Interviewer: How does an antibody grip a surface that puts acidic, basic and oily side chains close together?

Designer: It has to cover the nonpolar patches without burying charges that lack partners. That is the problem at this site of helices and loops on a bacterial DUF4242 domain-containing protein. None of these binders has been made or assayed; their structures and binding effects are predictions.

Interviewer: Here is the target: MPRYLIERDLPGAANLTTEDLAKIARTSNDAVASLGVPYTWVTSYVAGDKIYCVHEAQDAETIREHARRGGFPCTLVAEVTNEFGPQTADLMPAR

And the starting antibody Fv: VH: QITLKESGPTLVKPTQTLTLTCTFSGFDFSALGIGISWIRQPPGKALEWLASITDINIKAYNPSLKSRLTVTKDTSKNQVVLTMTNMDPVDTATYYCARVYGRTADYWGQGTLVTVSS VL: DIQMTQSPSSLSTSVGDRVTITCRASQDIYGFLAWYQQKPGKAPKLLIYDASNLQSGVASRFSGSGSGTDFTFTISSLQPEDVATYFCQQAVNVSLTFGQGTKLEIK

A model of the two together, with the target as the first chain:
């Protein structure tokens, strides 16, 4: 299933407590369950006044429907076409 | 039947604090994707969003008015309360509360005209 | 801040005419756009959500299209009861930013 990076503008996100995040997560899990199609919430990061989410779904419209059902902001939806990290350098050994 | 009704003073003096209550019925505020928003409209002018709140206590405020606005809820009473400080004659408007689903306002109260005058 | 700009600001046309109103967002809002109708002295009524989806109970002569920054609202055949002010609203973030409105009148 395609992987998506979602940006959510949420003023005050940096001040969300663990209890707040638990409630948000329950809402997200309920929204996922309501879709009736394959959908995976991989992880989310709170950074300043933004939340960045990684989800997997068939298409971007399913990502937007999850956002609509959960009442979540959805300011960017981008398909993840590549992932790389420090170990990626090892794929091209020095000559 | 989904209904929302705004209540509070209709006349406020400059510098006073306005407190408006939205009493709603016919839907579960804890239901998936539901929020309540406050929106005002000065006579003959555009709609201006003020504040929003969800059952999970996510709150948002219009940035130009943020220092003057507070939104709270009492889910046991099916109420959402807006407080706006330091009222001025330019704040004269009809104030609406509306149910929001998917960040669109699908049900609106009838509105209450608040006049700010000496 | 996302700004929503409607065009035209007012429009006068005849019963049976096709009406077109446009809305432009200052940044990409994908398809997160709603259209509202407001008759004099009444609260706004949601007509269209997600740019093109008709709200339940809304007449089929109303339609919407567009994505990204440019959106169009259409009345296929104007009826006398359609005299109102029409607003667009972006739904991409938690702010409910409205356009300035388009006043529609019958000649």
């Amino acid at each position: 299933m395609p992987r998506y990076l979602i940006e959510r503008d949420l003023p005050g996100a940096a001040n969300l407590t663990t209890e707040d995040l638990a409630k948000i997560a329950r809402t997200s899990n309920d929204a996922v369950a309501s879709l009736g199609v394959p959908y995976t919430w991989v992880t989310s990061y709170v950074a300043g006044d933004k939340i960045y989410c990684v989800h997997e779904a068939q298409d971007a419209e399913t990502i937007r429907e999850h956002a609509r059902r959960g009442g979540f902001p959805c300011t960017l939806v981008a398909e993840v076409t590549n992932e790389f990290g420090p170990q990626t350098a090892d794929l091209m050994p020095a000559r | 039947q989904i209904t929302l009704k705004e209540s509070g003073p209709t006349l406020v003096k400059p510098t006073q604090t306005l407190t408006l209550t939205c009493t709603f019925s016919g839907f579960d505020f804890s239901a998936l994707g539901i929020g309540i928003s406050w929106i005002r409209q000065p006579p003959g002018k555009a709609l201006e969003w003020l504040a929003s709140i969800t059952d999970i206590n996510i709150k948002a405020y219009n940035p130009s008015l943020k220092s003057r606005l507070t939104v709270t809820k009492d889910t046991s009473k099916n109420q959402v309360v807006l407080t706006m400080t330091n009222m001025d004659p330019v704040d004269t408007a009809t104030y609406y509360c509306a149910r929001v689903y998917g960040r669109t306002a699908d049900y609106w109260g009838q509105g209450t005209l608040v006049t700010v005058s000496s | 801040d996302i700004q929503m700009t409607q065009s035209p600001s007012s429009l006068s046309t005849s019963v049976g005419d096709r009406v077109t109103i446009t809305c432009r967002a200052s940044q990409d809002i994908y398809g997160f756009l709603a259209w509202y109708q407001q008759k004099p002295g009444k609260a706004p009524k949601l007509l269209i959500y997600d740019a093109s989806n008709l709200q339940s109970g809304v007449a089929s002569r109303f339609s919407g299209s567009g994505s990204g920054t440019d959106f169009t609202f259409t009345i296929s055949s104007l009826q006398p009861e359609d005299v109102a002010t029409y607003f667009c609203q972006q739904a991409v973030n938690v702010s409910l930013t409205f356009g300035q409105g388009t006043k529609l009148e019958i000649k």

Numbering runs sequentially along each chain, and binder residues are marked VH or VL. What does VH G102K do in CDR-H3?

Designer: The starting design has no reliable pose, so I can't assign contacts to the glycine. The edit ranks lower. The variant's placement is also uncertain, leaving the result unexplained.

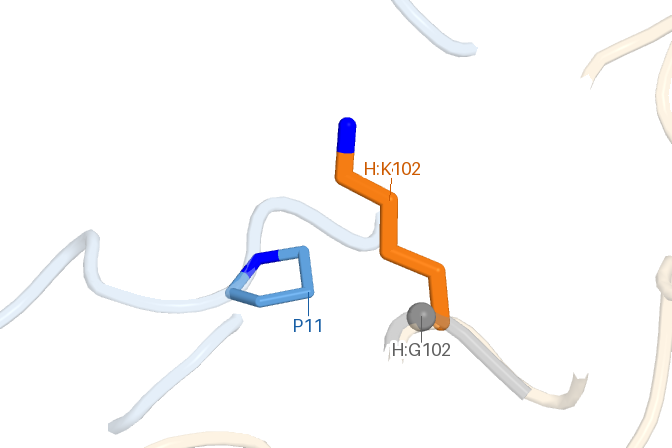
VH G102K near target P11, with the old binder laid onto the new pose, the old side chain gray, the new one orange and the target's residues blue. The close-ups each come from a single predicted structure, whose polar contacts are dashed; a bond that most other predictions lack is treated as absent in the text.

Interviewer: What about VH I56R in CDR-H2 with VH R103L in CDR-H3?

Designer: Neither original residue has contacts I can trust. The pair is computed to be unfavorable. One edit adds a charge and the other removes one, but their effects can't be separated, and the pose stays unresolved.

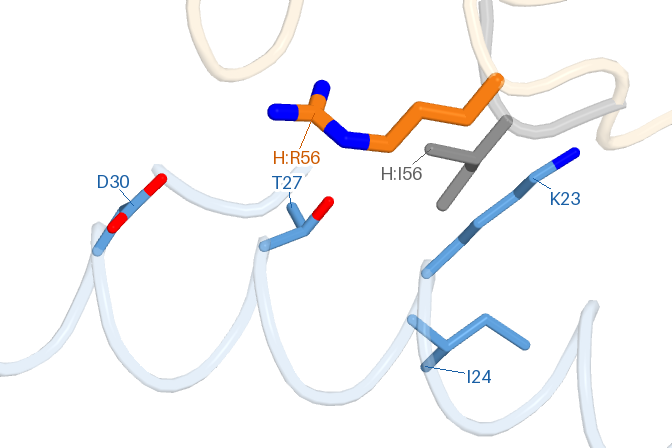
VH I56R with target K23, I24, T27 and D30.

Interviewer: And VH L32V with VL Y30R, in each chain's first CDR?

Designer: Again, the original contacts are unknown. Shortening the leucine while swapping the ring for a positive charge is predicted to be harmful. No dependable pose shows why.

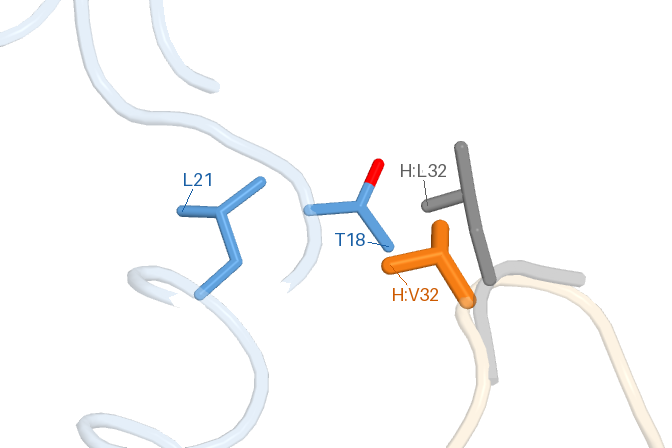
VH L32V with target T18 and L21, the old binder superposed on the new pose.

Interviewer: Suppose VL Y30R comes with VH I58W in CDR-H2 instead.

Designer: The isoleucine's partners are as unclear as the tyrosine's. This combination also ranks lower and can't be placed reliably. The starting design remains the current lead.

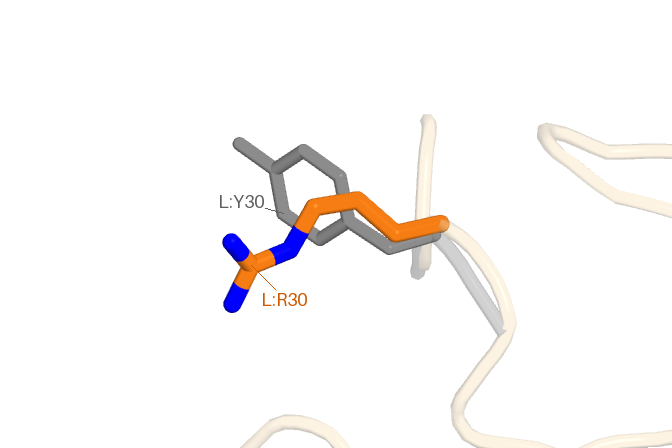
VL Y30R, with the old binder laid onto the new pose.

Interviewer: How does VL N93D fare in CDR-L3?

Designer: I can't say what the asparagine touches. The edit is predicted to be helpful and is carried forward. The aspartate, similar in shape but negatively charged, just brushes target P73 and T75, which hardly explains the gain.

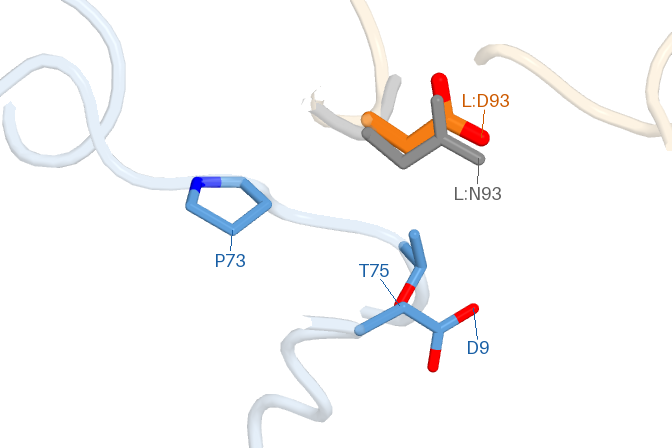
VL N93D with target D9, P73 and T75.

Interviewer: On that background, what does VL G31K do?

Designer: This CDR-L1 glycine has no consistent contact with the target. Lysine is predicted to strengthen binding greatly, and it joins the current lead.

It only grazes target E61, but the pose shifts. VH I58 now rests against target F72 and P73, and the VH G102 backbone hydrogen-bonds to target R68. Meanwhile VH Y101 leaves target R69, and VL Y30 leaves target L76 and V77. Attraction between the lysine and the glutamate may favor this arrangement, with much of the benefit arising elsewhere.

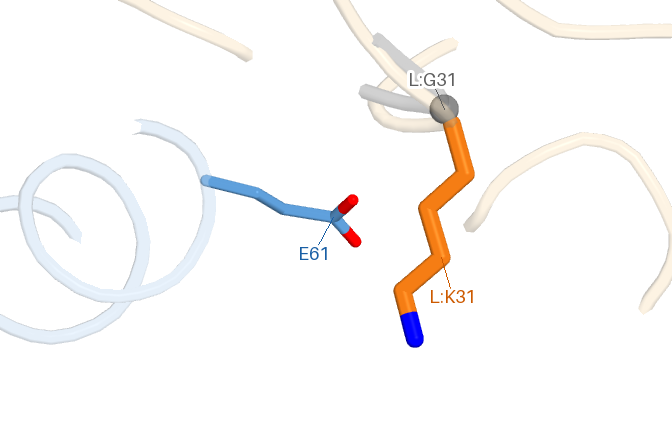
VL G31K with target E61, the old binder superposed on the new pose.

Interviewer: What happens with VL Y30R alone?

Designer: The tyrosine now lies against target A60, E61 and R64 on a helix. Replacing it ranks far lower, and the pose becomes uncertain. Arginine might seem a match for target E61, but target R64 could repel it, and the ring probably covers this patch better.

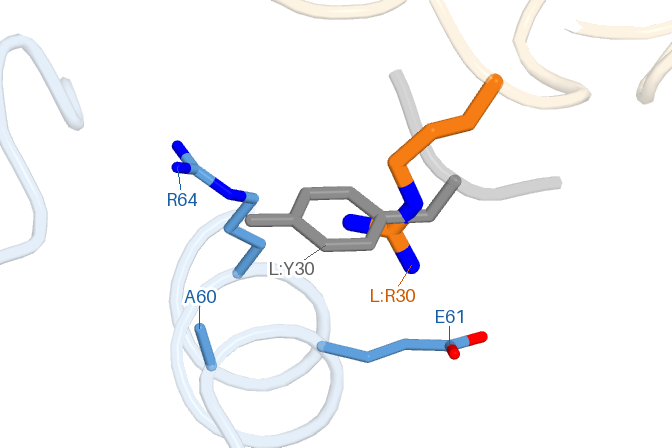
VL Y30R with target A60, E61 and R64.

Interviewer: And VH G33T in CDR-H1?

Designer: The glycine makes a backbone-to-backbone hydrogen bond with target R69. Threonine is computed to be highly unfavorable, and no reliable pose remains. Such a close approach may leave no room for a branched side chain, or the loop may need glycine's flexibility.

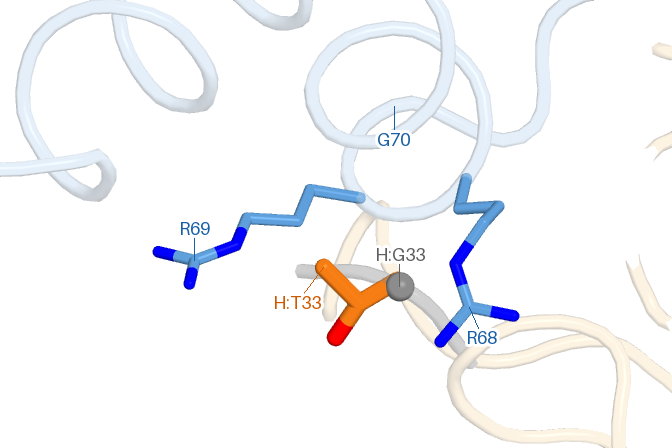
VH G33T with target R68, R69 and G70, the variant laid onto the earlier design's pose.

Interviewer: What if VH G102K returns, together with VH A60S in CDR-H2?

Designer: The glycine's backbone bonds to target R68, while the alanine has no regular partner. The pair ranks higher, so both enter the current lead.

VH K102 keeps the backbone bond, forms a salt bridge with target E65 and lies along target R68 and R69, despite their like charges. VH S60 skims target P73. Elsewhere, VH L32 loses target R69, and VL D93 loses target C74. The lysine may suit this pose in a way it didn't suit the starting design, though the serine could also contribute.

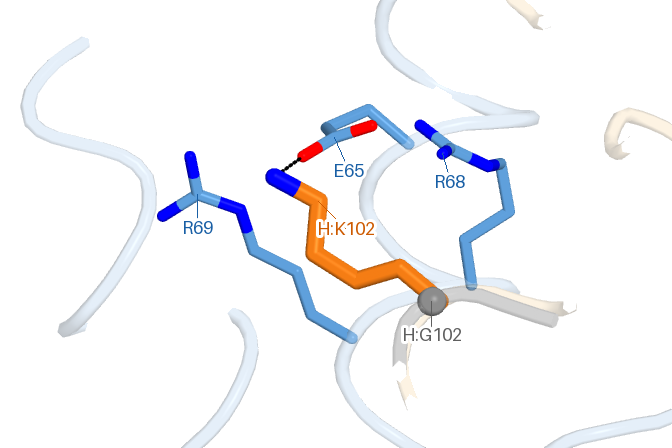
VH G102K with target E65, R68 and R69.

Interviewer: How does VH K102Y compare?

Designer: It replaces the lysine that reaches target E65, R68 and R69, and is predicted to weaken binding sharply. Tyrosine retains the backbone bond and touches both arginines, but the salt bridge goes, as does the contact of VH Y61 with target P11. New contacts from VH L32 and VH R103 apparently don't compensate. Ring bulk, lost charge or both could be responsible.

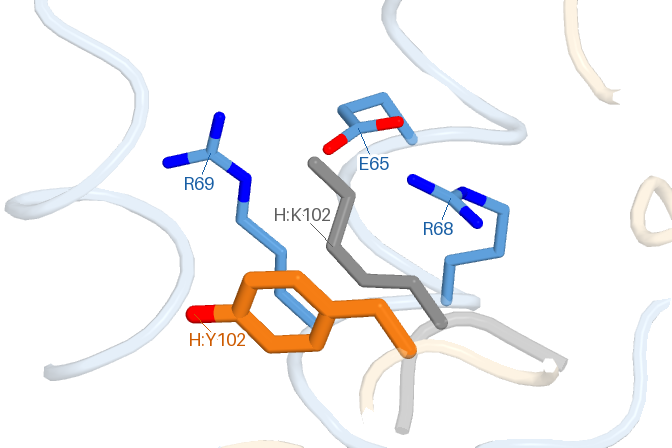
VH K102Y with target E65, R68 and R69.

Interviewer: What about VH I56A with VL F32Y?

Designer: The isoleucine covers target K23, I24 and T27, and the CDR-L1 phenylalanine sits against target E61 and R68. Together the edits are predicted to be very harmful. Tyrosine keeps the ring's contacts and adds a hydrogen bond to target E65, but alanine reaches only target K23, which also comes near the like-charged VH K73. I suspect the lost packing, although this trial doesn't isolate it.

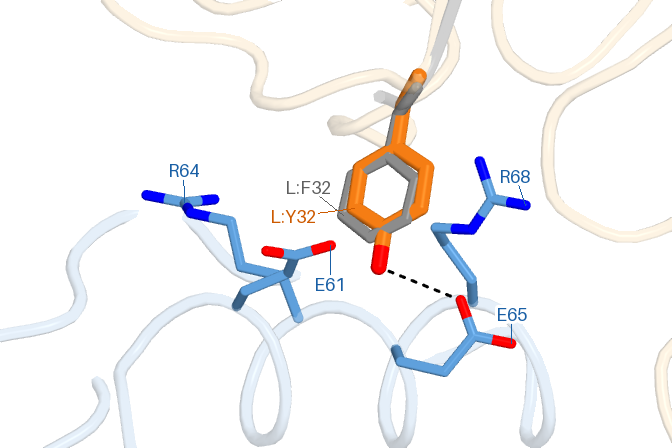
VL F32Y with target E61, R64, E65 and R68.

Interviewer: And VH Y61L with VL F32K?

Designer: The CDR-H2 tyrosine rests on target P11, and the phenylalanine on target E61 and R68. This variant ranks far lower and has no trustworthy pose. Flat rings often fit well against proline and arginine, so losing either might matter.

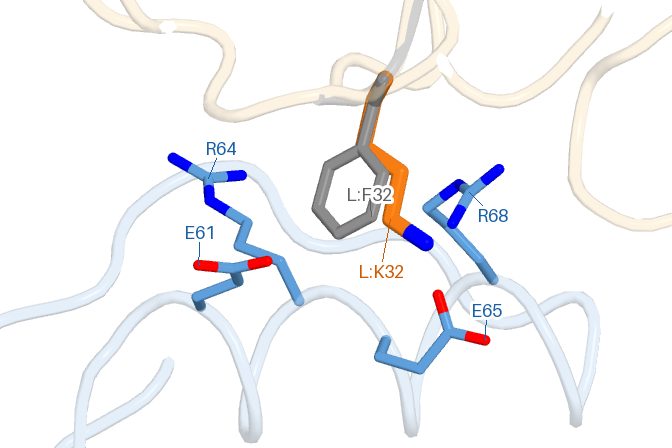
VL F32K with target E61, R64, E65 and R68, the variant superposed on the earlier design's pose.

Interviewer: What comes of VH S60Y with VH R103V?

Designer: The serine grazes target P73. The arginine leans on target R68 and hydrogen-bonds to the backbone of target F72. The pair is predicted to be harmless, ranking about level, and isn't kept.

Valine still meets target R68 but loses the bond. Tyrosine covers target P73 and bonds to the target G71 backbone, while VL D93 bonds to that of target C74. However, VH I58 and VH Y61 lose loop contacts, so gains and losses may cancel.

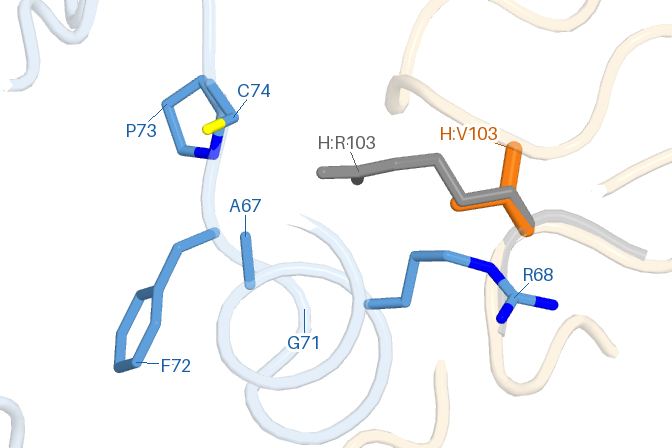
VH R103V with target A67, R68, G71, F72, P73 and C74.

Interviewer: How about VH G35L in CDR-H1 with VH K59R in CDR-H2?

Designer: The glycine makes no lasting contact, and the lysine lightly touches target L10 and P11. The combination is computed to be favorable and becomes the current lead. Leucine just reaches target G71, and arginine brushes target P11. The leucine might fill space or steady its loop, but these faint contacts don't establish a cause.

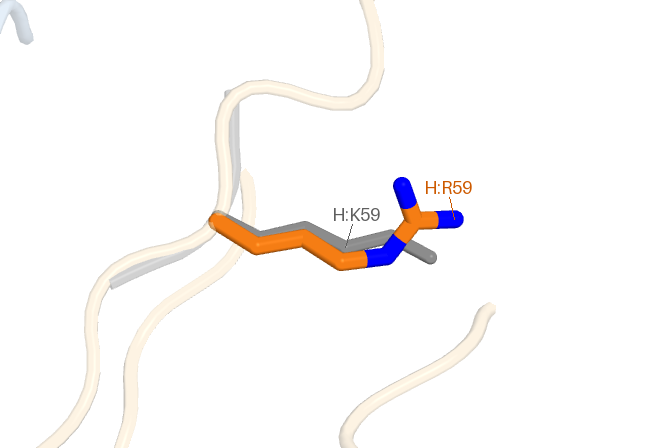
A close view of VH K59R.

Interviewer: What does VH K102W do there?

Designer: The lysine still pairs with target E65 and lies along target R68 and R69. Tryptophan is predicted to weaken binding severely, leaving the pose undefined. Taken with the tyrosine result, this suggests that large rings fit poorly here.

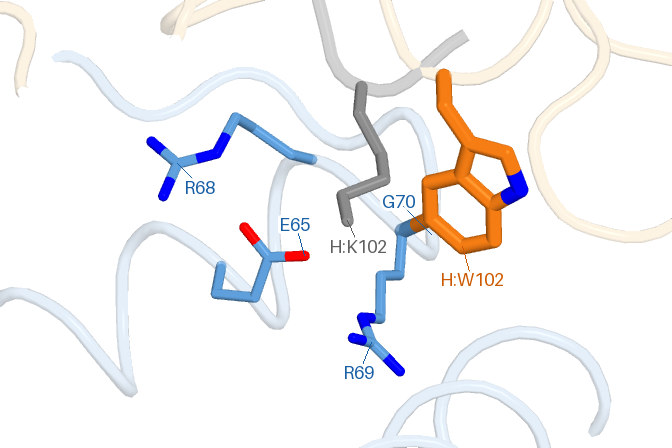
VH K102W with target E65, R68, R69 and G70.

Interviewer: And VH K102A with VL A91L in CDR-L3?

Designer: The lysine has those same partners, and the VL A91 backbone hydrogen-bonds to target R68. The pair is computed to be roughly neutral, so the current lead stands. Both positions keep their backbone bonds to target R68, and VH Y101 picks up target R69. The salt bridge is gone, so either it is dispensable or the other changes offset its loss. That points toward bulk as the trouble with the rings.

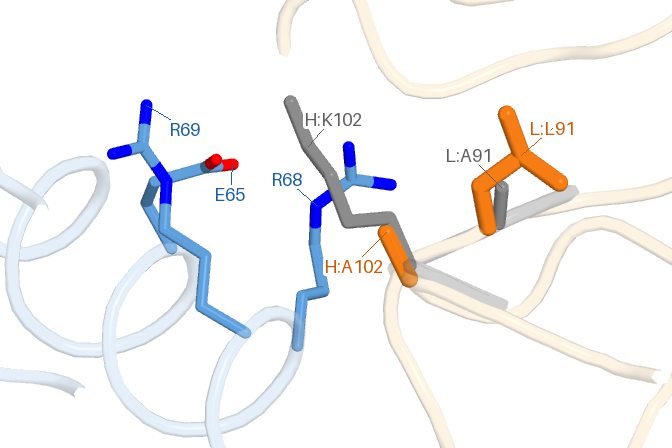
VH K102A and VL A91L with target E65, R68 and R69.

Interviewer: Which design ranks highest overall?

Designer: The one carrying VH G35L, A60S, K59R and G102K, plus VL G31K and N93D. It ranks far higher than the start and has a confidently predicted interface.

Its sequence is: VH: QITLKESGPTLVKPTQTLTLTCTFSGFDFSALGILISWIRQPPGKALEWLASITDINIRSYNPSLKSRLTVTKDTSKNQVVLTMTNMDPVDTATYYCARVYKRTADYWGQGTLVTVSS VL: DIQMTQSPSSLSTSVGDRVTITCRASQDIYKFLAWYQQKPGKAPKLLIYDASNLQSGVASRFSGSGSGTDFTFTISSLQPEDVATYFCQQAVDVSLTFGQGTKLEIK

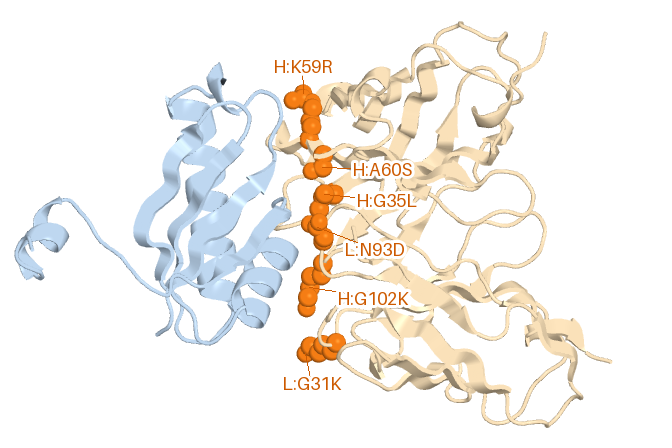
The whole final complex, with the target pale blue, the binder pale orange and side chains that differ from the start as orange spheres.

Interviewer: So what does this target want from a binder?

Designer: The predictions favor surrounding target R68, with a salt bridge from VL D50, backbone hydrogen bonds from VL A91 and VH K102, and packing from VL F32 and VH R103. Along the same helix, they favor tyrosine at VL 30 and lysine at VL 31, near target E61, while VL V92 meets target R64.

Nonpolar and aromatic side chains cover the rest of the modelled site. VH I56 and VH L32 lie on the helix spanning target K23 to A31. On the loops, VH I58 meets target L10 and F72, VH Y61 meets target P11, and VL V94 meets target P73.

At VH 102, the predictions favor lysine in this pose and tolerate alanine, at least alongside VL A91L. They argue against large rings there, threonine in place of VH G33, and arginine at VL 30. Less certainly, since those edits come in pairs, they also discourage shrinking VH I56 or removing the rings of VH Y61 and VL F32.